The target is a bacterial protein containing a response regulatory domain. The binder, an antibody Fv, sits on a site made of a helical face and its neighbouring loops.

Target sequence: MNTALPILLIEDNPMDVDLTRRAFIRHNLAYPLEVLRDGQEALDFIAGRRAGEPVPSVILLDLKLPKVSGLDVLRAIRAHPDLGTVPVVVLTSSADDGDVHQAYKLGANSYILKSVDFEKFIDVARQIELYWTVLNTPGFSKRV

Starting binder: VH: QVQLQESGPGLVKPSQTLSLTCSFSGFSRSELDLPVGWIRQPSGKGLEWLAYILSGDRKSYNPSLKSRLTISKDTSKNQVSLKITSVTAADTAVYFCARIFSYKDVYWGQGTLVTVSS VL: DIQMTQSTSSLSASVGDRVTITCRASQRIDIKLAWYQQKPGKAVKLLIYYASSLASGVPSRFSGSGSGTDYTLTISSLQQEDFATYFCQQSRSDTQTFGQGTKLEIK

Here is the predicted structure of the unmutated complex.
């Protein structure tokens, strides 16, 4: 039975969503990809969660979202009792984006440069998935 | 090596339906469901986006033309088609298809001229 | 619908010149902007994506900048092969739009 927790993508641009899905398929990432298309959908997702609901394996967050900014979404994620420890990877088009610096101050774990070759994008996503998948294994977390 | 080829009727009479096909060759298996867009350019004028189709069959159309446009794909033939209904002289243009391989790799065909005339 | 405006339709320059071409969006597009080059008889070529990133095989004399609603394409030292028409295109929304084009002509 597949019990893999989804990867949550918060991205409003349909082409960027499509490029991300294709990158995951190319590398045979088995995790479901769930998509939220603006900052308000993200806030609604956060607010509508029930206690004990399974959390995403990782959140891929575009900071440039309509309605509610990605930085505000990140603040809400980090303040949430269950989502607050979920790894967050920022998606950006430029390494020099000032918002990336602010995202790290708010507890983002890393960033992926969308303008770089897809191979590098996939490598970073694969490394993050493996790391957090191991840490999220139920038996692993119960070890003394 | 990727090749894109537009094909169309060349000449279409007013009020008829214009059908265009974009054919692709030289693709690997992982590239079969890449996004495709259609763009046109009337003589001496700018580029006008018409439609695109993404993987998973998500479509988008130019709102000013939406009621007349249909985009579809046939993955078994490696083809994407565009239909424009009820054509007029204003639909005379060079029609291009374009395919998006990655953020930095977008390729256009050479274009095919369609003339709408009696 | 997001409208793209290239206020200059034609620009004259000489080989070796530094040239800038501007593009303005009717609302914020958050760097989701591409620049294309069109020459007669040639396939349209992507130059810049995400406002400032070079597409594959594009010479480093081309650069892009801008944010929000205002974007520029710069050619730092114009070459003979750079005389063409340049279009900007937004990809912020499902509905994509092009600027009117700026034709760069030999002086």
């Amino acid at each position: 039975m597949n019990t893999a927790l989804p990867i949550l993508l918060i991205e409003d641009n349909p082409m960027d969503v499509d490029l991300t899905r294709r990158a995951f398929i190319r590398h045979n990432l088995a995790y479901p990809l769930e998509v939220l298309r603006d900052g308000q959908e993200a806030l609604d997702f956060i607010a509508g969660r029930r206690a004990g609901e399974p959390v995403p394996s990782v959140i891929l967050l575009d900071l440039k979202l309509p309605k509610v900014s990605g930085l505000d979404v990140l603040r809400a994620i980090r303040a949430h009792p269950d989502l607050g420890t979920v790894p967050v990877v920022v998606l950006t088009s430029s390494a020099d984006d000032g918002d990336v610096h602010q995202a790290y101050k708010l507890g983002a774990n890393s960033y992926i440069l969308k303008s770089v070759d897809f191979e590098k994008f996939i490598d970073v996503a694969r490394q993050i998935e493996l790391y957090w998948t191991v840490l999220n294994t139920p038996g692993f977390s119960k070890r003394v | 090596q990727v090749q894109l080829q537009e094909s169309g009727p060349g000449l279409v009479k007013p009020s008829q339906t214009l059908s265009l096909t974009c054919s692709f060759s030289g693709f690997s298996r992982s590239e079969l469901d890449l996004p495709v867009g259609w763009i046109r350019q009337p003589s001496g004028k700018g580029l006008e986006w018409l439609a695109y189709i993404l993987s998973g069959d998500r479509k988008s159309y130019n709102p000013s033309l939406k009621s007349r446009l249909t985009i579809s794909k046939d993955t078994s033939k490696n083809q994407v088609s565009l239909k424009i209904t009820s054509v007029t002289a204003a639909d005379t243009a060079v029609y291009f298809c374009a395919r998006i391989f990655s953020y930095k790799d977008v390729y256009w065909g050479q274009g095919t001229l369609v003339t709408v005339s009696s | 619908d997001i409208q793209m405006t290239q206020s200059t339709s034609s620009l004259s320059a000489s080989v070796g010149d530094r040239v800038t071409i501007t593009c303005r969006a009717s609302q914020r597009i958050d760097i989701k902007l591409a620049w294309y080059q069109q020459k007669p008889g040639k396939a349209v070529k992507l130059l810049i994506y995400y406002a400032s990133s070079l597409a594959s095989g594009v010479p480093s004399r081309f650069s892009g900048s801008g944010s929000g609603t205002d974007y520029t394409l710069t050619i730092s030292s114009l070459q003979q092969e750079d005389f063409a028409t340049y279009f900007c295109q937004q990809s912020r929304s499902d509905t994509q739009t092009f600027g009117q084009g700026t034709k760069l002509e030999i002086k």

On the target, the helical face runs from Pro14 to Arg26, and the loops include Asp12, Asn13, Lys64, Ser93 and Lys114. Binder residues are labelled heavy or light, and numbering is sequential along each chain. All structures and binding outcomes here are computed predictions, not laboratory measurements. Each trial is compared with the parent sequence, the best design up to that point.

## Trial 1: Heavy 104

What does heavy Lys104 to Ser do in CDR-H3?

Result: Predicted binding is unchanged, and the parent sequence stays. The lysine only grazes target Asp117, so little seems lost when serine makes no lasting contact.

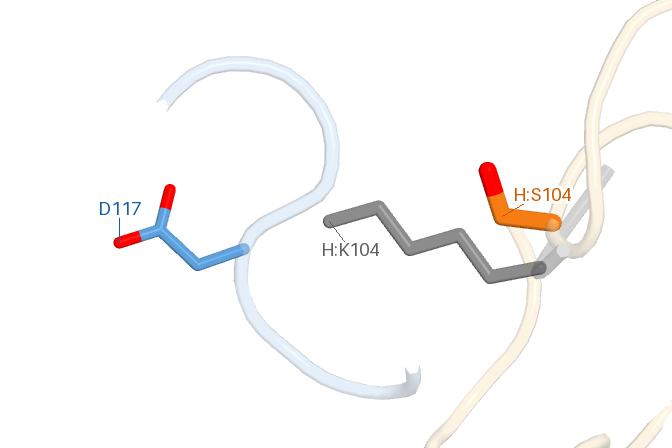
Heavy Lys104 to Ser is shown near target Asp117, with the old side chain gray, the new one orange and target residues blue. Dashes in these pictures mark polar contacts in a single prediction; some don't hold up in repeat predictions, and the text doesn't count them.

## Trial 2: Light 49 and 53

How does light Tyr49 to Asp fare with light Ser53 to Lys?

Result: The pair is predicted to impair binding severely and is dropped. Framework Tyr49 lies against target Ser115 and hydrogen-bonds to its backbone, while Ser53 in CDR-L2 brushes the same residue. The variant cannot be placed reliably, and neither mutation can be blamed separately.

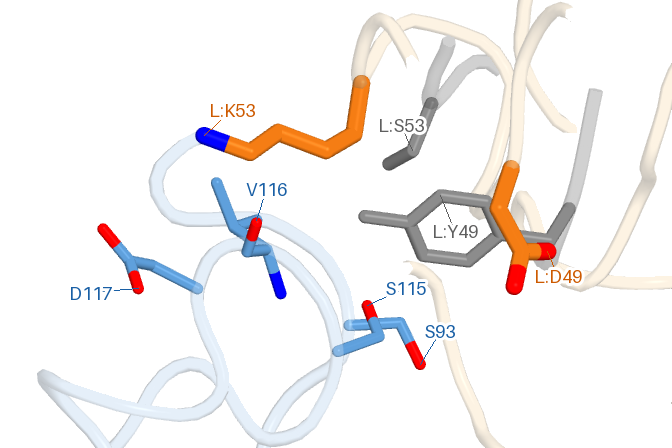
Light Tyr49 to Asp and Ser53 to Lys appear with target Ser93, Ser115, Val116 and Asp117.

## Trial 3: Light 94

What follows from light Asp94 to Gly in CDR-L3?

Result: Predicted binding is improved, and Gly94 joins the parent sequence. Aspartate skims target Pro14, and glycine skims target Asn13 as well. Such faint contacts do not explain the gain.

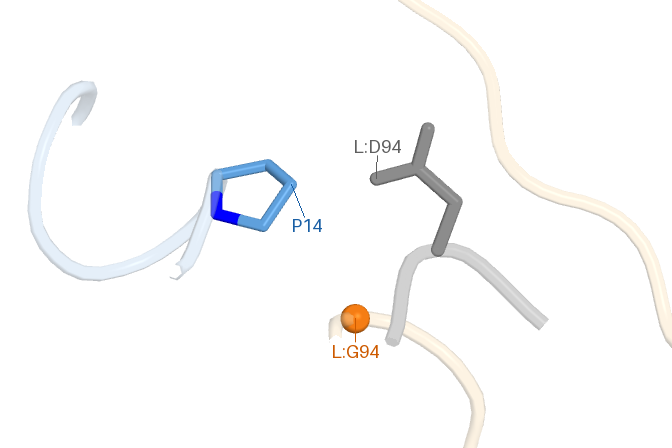
Light Asp94 to Gly is shown beside target Pro14.

## Trial 4: Heavy 31

Does heavy Glu31 to Asp matter in CDR-H1?

Result: The variant performs about the same in silico and is not kept. Glutamate has no stable contact, and the shorter acid only just reaches target Arg22. A new salt bridge from heavy Lys104 to target Asp117 brings no clear advantage.

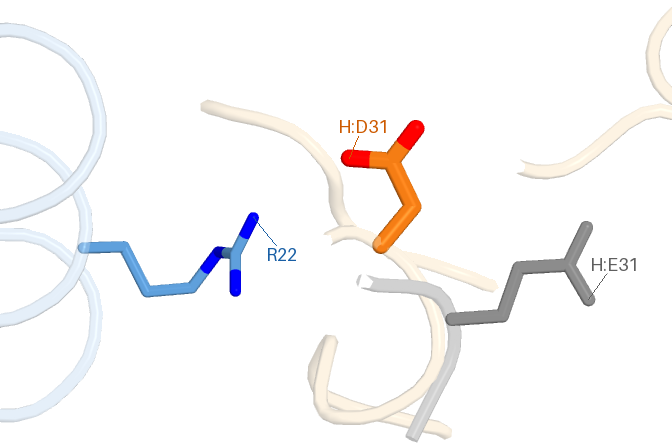
Heavy Glu31 to Asp is shown near target Arg22, with the old binder laid onto the new pose.

## Trial 5: Heavy 33

What about heavy Asp33 to Ser in the same loop?

Result: Predicted binding is sharply reduced, so Asp33 stays. It makes only marginal contact with target Arg22, yet the serine variant has no dependable binding pose. The acid may supply charge attraction or shape the loop, but the contacts do not settle this.

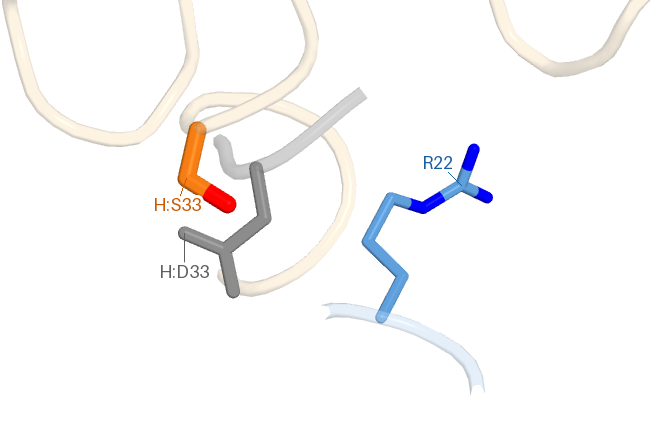
Heavy Asp33 to Ser appears beside target Arg22.

## Trial 6: Light 32

How does light Lys32 to Arg fare in CDR-L1?

Result: The mutation is predicted to boost binding and is carried forward. Arginine keeps the salt bridge to target Asp16 and adds a hydrogen bond to target Ser93, though it remains near the positive target Lys114. Its broad guanidinium group can reach several partners, which may outweigh the hydrogen bond lost between light Tyr50 and target Asp16.

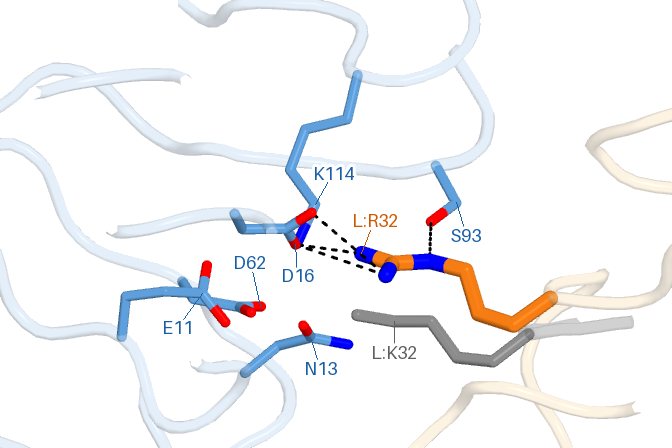
Light Lys32 to Arg is shown among target Glu11, Asn13, Asp16, Asp62, Ser93 and Lys114.

## Trial 7: Light 92

What does light Arg92 to Leu do in CDR-L3?

Result: Leucine underperforms in silico and is rejected. The backbone hydrogen bond to target Asn13 survives, but a nonpolar side chain cannot form arginine's salt bridge to target Asp12 or its hydrogen bond to the target Lys64 backbone. Those losses probably explain the decline.

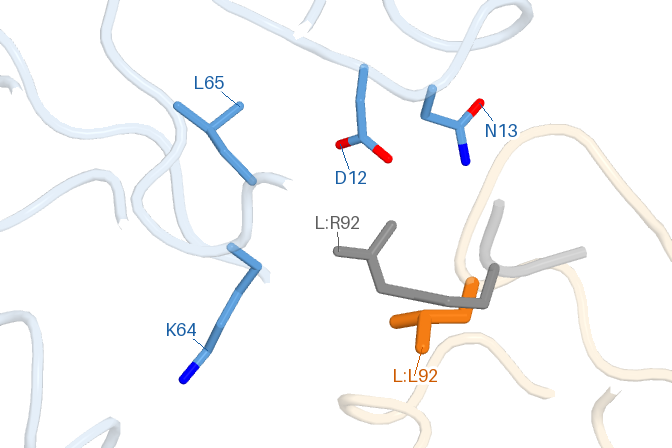
Light Arg92 to Leu appears with target Asp12, Asn13, Lys64 and Leu65.

## Trial 8: Heavy 34

What is the effect of heavy Leu34 to Pro in CDR-H1?

Result: Predicted binding is essentially unchanged, so the parent sequence stands. Proline gives up most of leucine's packing against target Arg22, and heavy Pro35 trades that residue for target Asp18. Heavy Leu32 now meets target Ile25, so gains and losses may cancel.

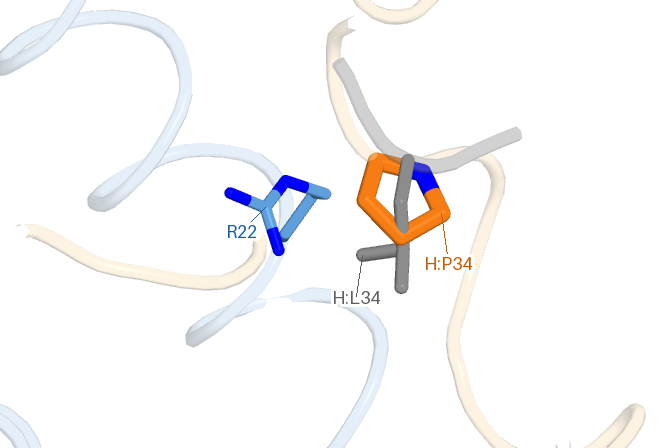
Heavy Leu34 to Pro is shown beside target Arg22.

## Trial 9: Light 91

Does light Ser91 to Phe make a difference in CDR-L3?

Result: The variant matches the parent sequence in silico and is set aside. Both residues hydrogen-bond to target Asn13 through their backbone, which may be why the added ring matters little.

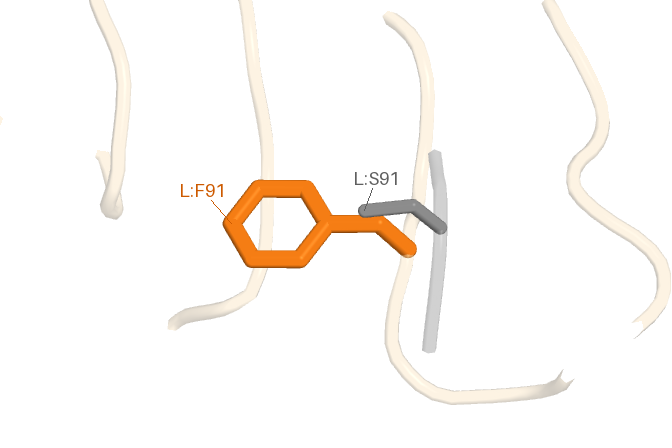
Light Ser91 to Phe is shown with no target residue close enough to draw.

## Trial 10: Heavy 31 again

How does heavy Glu31 to Asp fare now that light Arg32 is present?

Result: This time it is predicted to diminish binding, and Glu31 remains. Neither acid holds a target contact, so the cause is unclear. Contacts shift elsewhere, with heavy Tyr103 leaving target Met15 for target Phe118, which suggests an indirect effect.

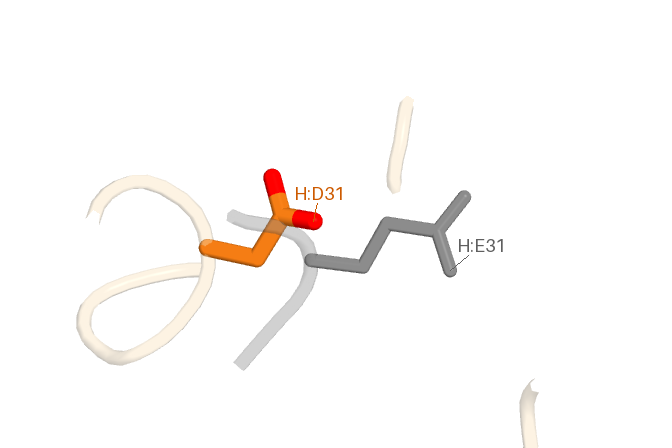
Heavy Glu31 to Asp appears with no target residue within drawing range.

## Trial 11: Heavy 52 and 100

What happens with heavy Tyr52 to Trp and heavy Ile100 to Trp together?

Result: Predicted binding is greatly reduced, and both are discarded. Tyr52 in CDR-H2 grazes target Pro14 and Met15, while Ile100 in CDR-H3 rests on that methionine. No reliable complex emerges for the variant, perhaps because one or both tryptophans crowd this patch.

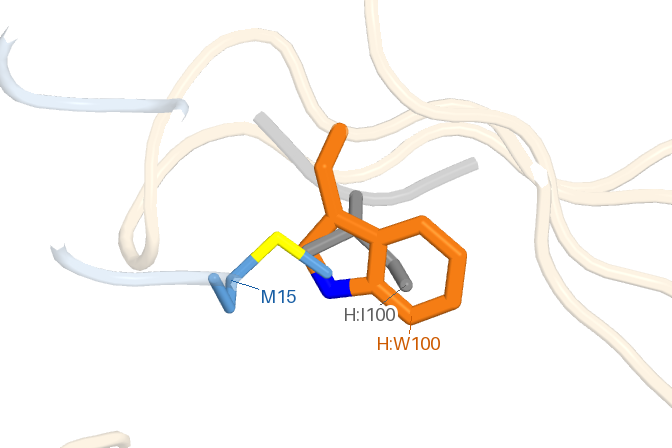
Heavy Ile100 to Trp is shown beside target Met15.

## Trial 12: Heavy 55

What does heavy Ser55 to Asp do in CDR-H2?

Result: It is predicted to impair binding strongly, so Ser55 stays. Serine hydrogen-bonds to target Asp18 through both backbone and side chain. Aspartate keeps the backbone bond but replaces the hydroxyl with a negative charge that probably repels the target acid.

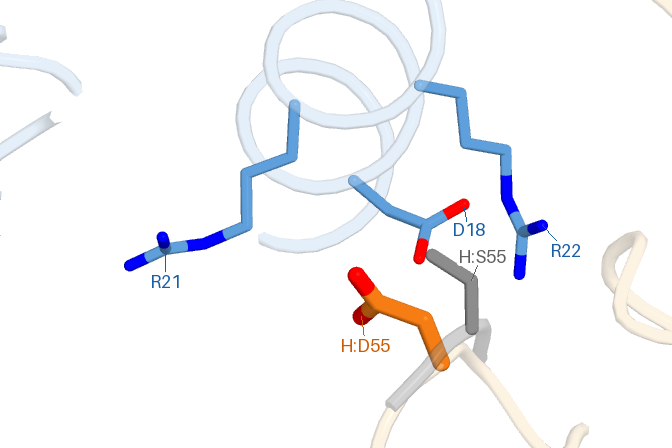
Heavy Ser55 to Asp appears with target Asp18, Arg21 and Arg22.

## Trial 13: Heavy 34 and light 91

How does heavy Leu34 to Pro fare alongside light Ser91 to Gln?

Result: The pair outperforms the parent sequence in silico, and both are kept. Proline again shifts CDR-H1 packing from target Arg22 toward target Asp18 and Ile25, while glutamine retains the backbone bond to target Asn13. Proline alone is neutral in trial 8, so glutamine appears to contribute, by itself or in combination, though its contacts do not show how.

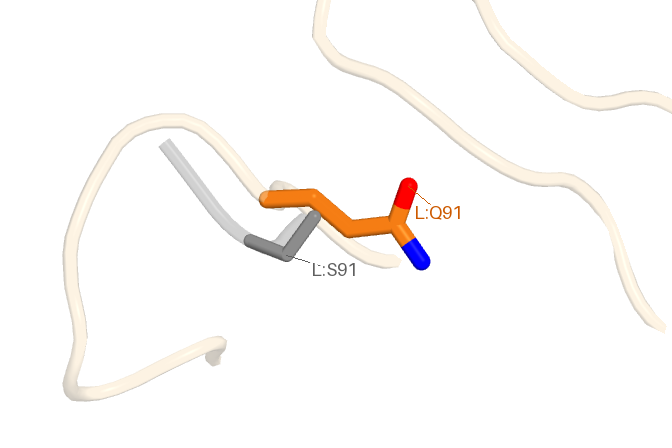
Light Ser91 to Gln is shown with no target residue near enough to include.

## Trial 14: Heavy 58 and light 50

What follows from heavy Arg58 to Gly with light Tyr50 to Lys?

Result: The variant underperforms badly in silico and is dropped. Glycine loses arginine's packing against target Arg21. In CDR-L2, lysine touches target Val116, where tyrosine covered target Ser93, Lys114 and Ser115. Light Asp30 and Ile31 also lose target Ser93. Either mutation could be responsible.

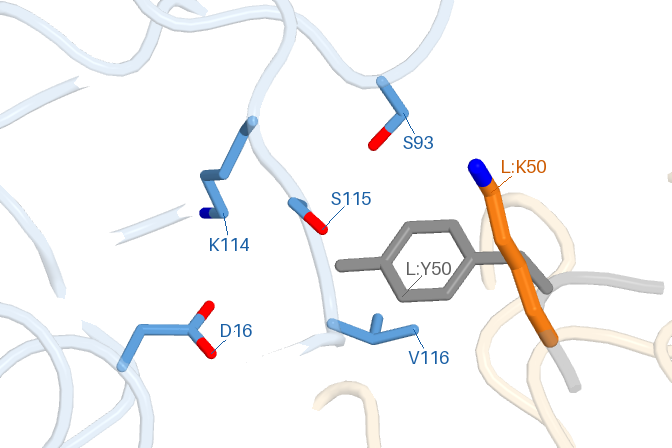
Light Tyr50 to Lys appears with target Asp16, Ser93, Lys114, Ser115 and Val116.

## Trial 15: Light 92 again

What is the effect of light Arg92 to Gly?

Result: Predicted binding is steeply reduced, and Arg92 remains. Arginine engages target Asp12, Asn13 and Lys64, whereas glycine merely brushes the aspartate. Even the backbone bond that leucine preserved is gone, possibly because glycine loosens the loop.

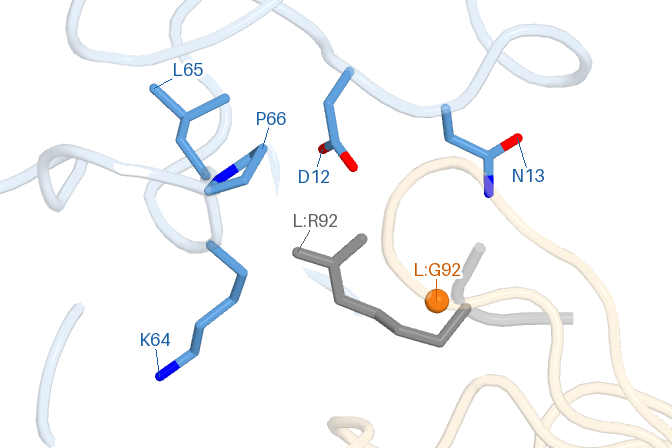
Light Arg92 to Gly is shown with target Asp12, Asn13, Lys64, Leu65 and Pro66.

## Trial 16: Light 91 and 92

How do light Gln91 to Phe and light Arg92 to Lys fare together?

Result: They are predicted to diminish binding, and neither is kept. Both backbones still bond to target Asn13, but lysine, despite its charge, loses arginine's contacts with target Asp12 and Lys64. That is a plausible cause, although replacing light Gln91 may also matter.

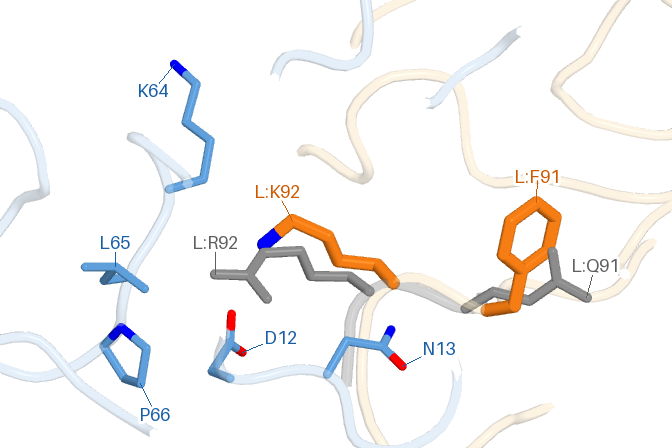
Light Gln91 to Phe and Arg92 to Lys appear with target Asp12, Asn13, Lys64, Leu65 and Pro66.

## Trial 17: Heavy 32 and light 30

What happens when heavy Leu32 to Tyr accompanies light Asp30 to Glu?

Result: Predicted binding is reduced, and the parent sequence stands. Tyrosine lies against target Arg26 instead of Ile25. Glutamate stays near target Lys64 and the like-charged Asp97 but lacks aspartate's hydrogen bond to target Ser93. The two effects cannot be separated.

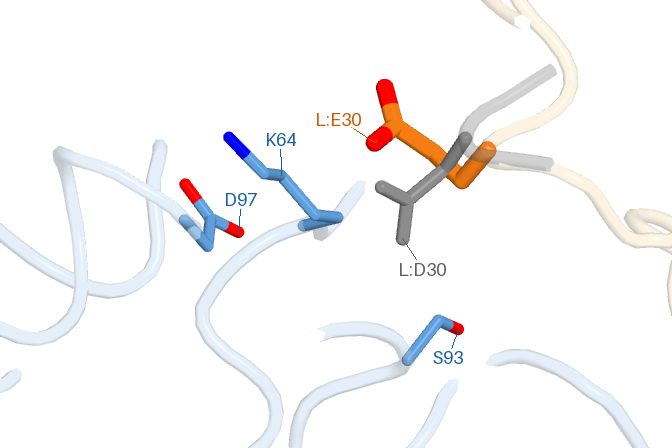
Light Asp30 to Glu is shown with target Lys64, Ser93 and Asp97.

## The best design

The design from trial 13 far outperforms the start in silico. It carries heavy Leu34 to Pro and light Lys32 to Arg, Ser91 to Gln and Asp94 to Gly.

Final binder: VH: QVQLQESGPGLVKPSQTLSLTCSFSGFSRSELDPPVGWIRQPSGKGLEWLAYILSGDRKSYNPSLKSRLTISKDTSKNQVSLKITSVTAADTAVYFCARIFSYKDVYWGQGTLVTVSS VL: DIQMTQSTSSLSASVGDRVTITCRASQRIDIRLAWYQQKPGKAVKLLIYYASSLASGVPSRFSGSGSGTDYTLTISSLQQEDFATYFCQQQRSGTQTFGQGTKLEIK

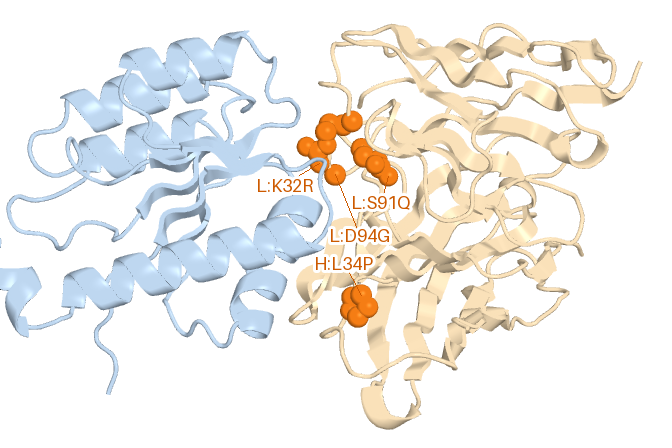
The whole final complex shows the target in pale blue, the binder in pale orange and the side chains that differ from the start as orange spheres.

## What this target wants

The predictions favor arginine at light 32 and 92, facing target Asp16 and Asp12, and a small hydrogen-bond donor, serine, at heavy 55 opposite target Asp18. For less evident reasons, they also favor glycine at light 94, aspartate at heavy 33, and light Gln91 paired with heavy Pro34.

In the modelled interface, heavy Pro35, Leu54, Ile100 and Tyr103 provide hydrophobic packing around target Met15, and the aromatic light Tyr50 covers target Ser93, Lys114 and Ser115. None of these positions is tested alone.

The predictions argue against an acid at heavy 55 and against leucine or glycine at light 92. On the less specific evidence of paired mutations, they also discourage tryptophans at heavy 52 and 100, and charged replacements for light Tyr49 and Tyr50.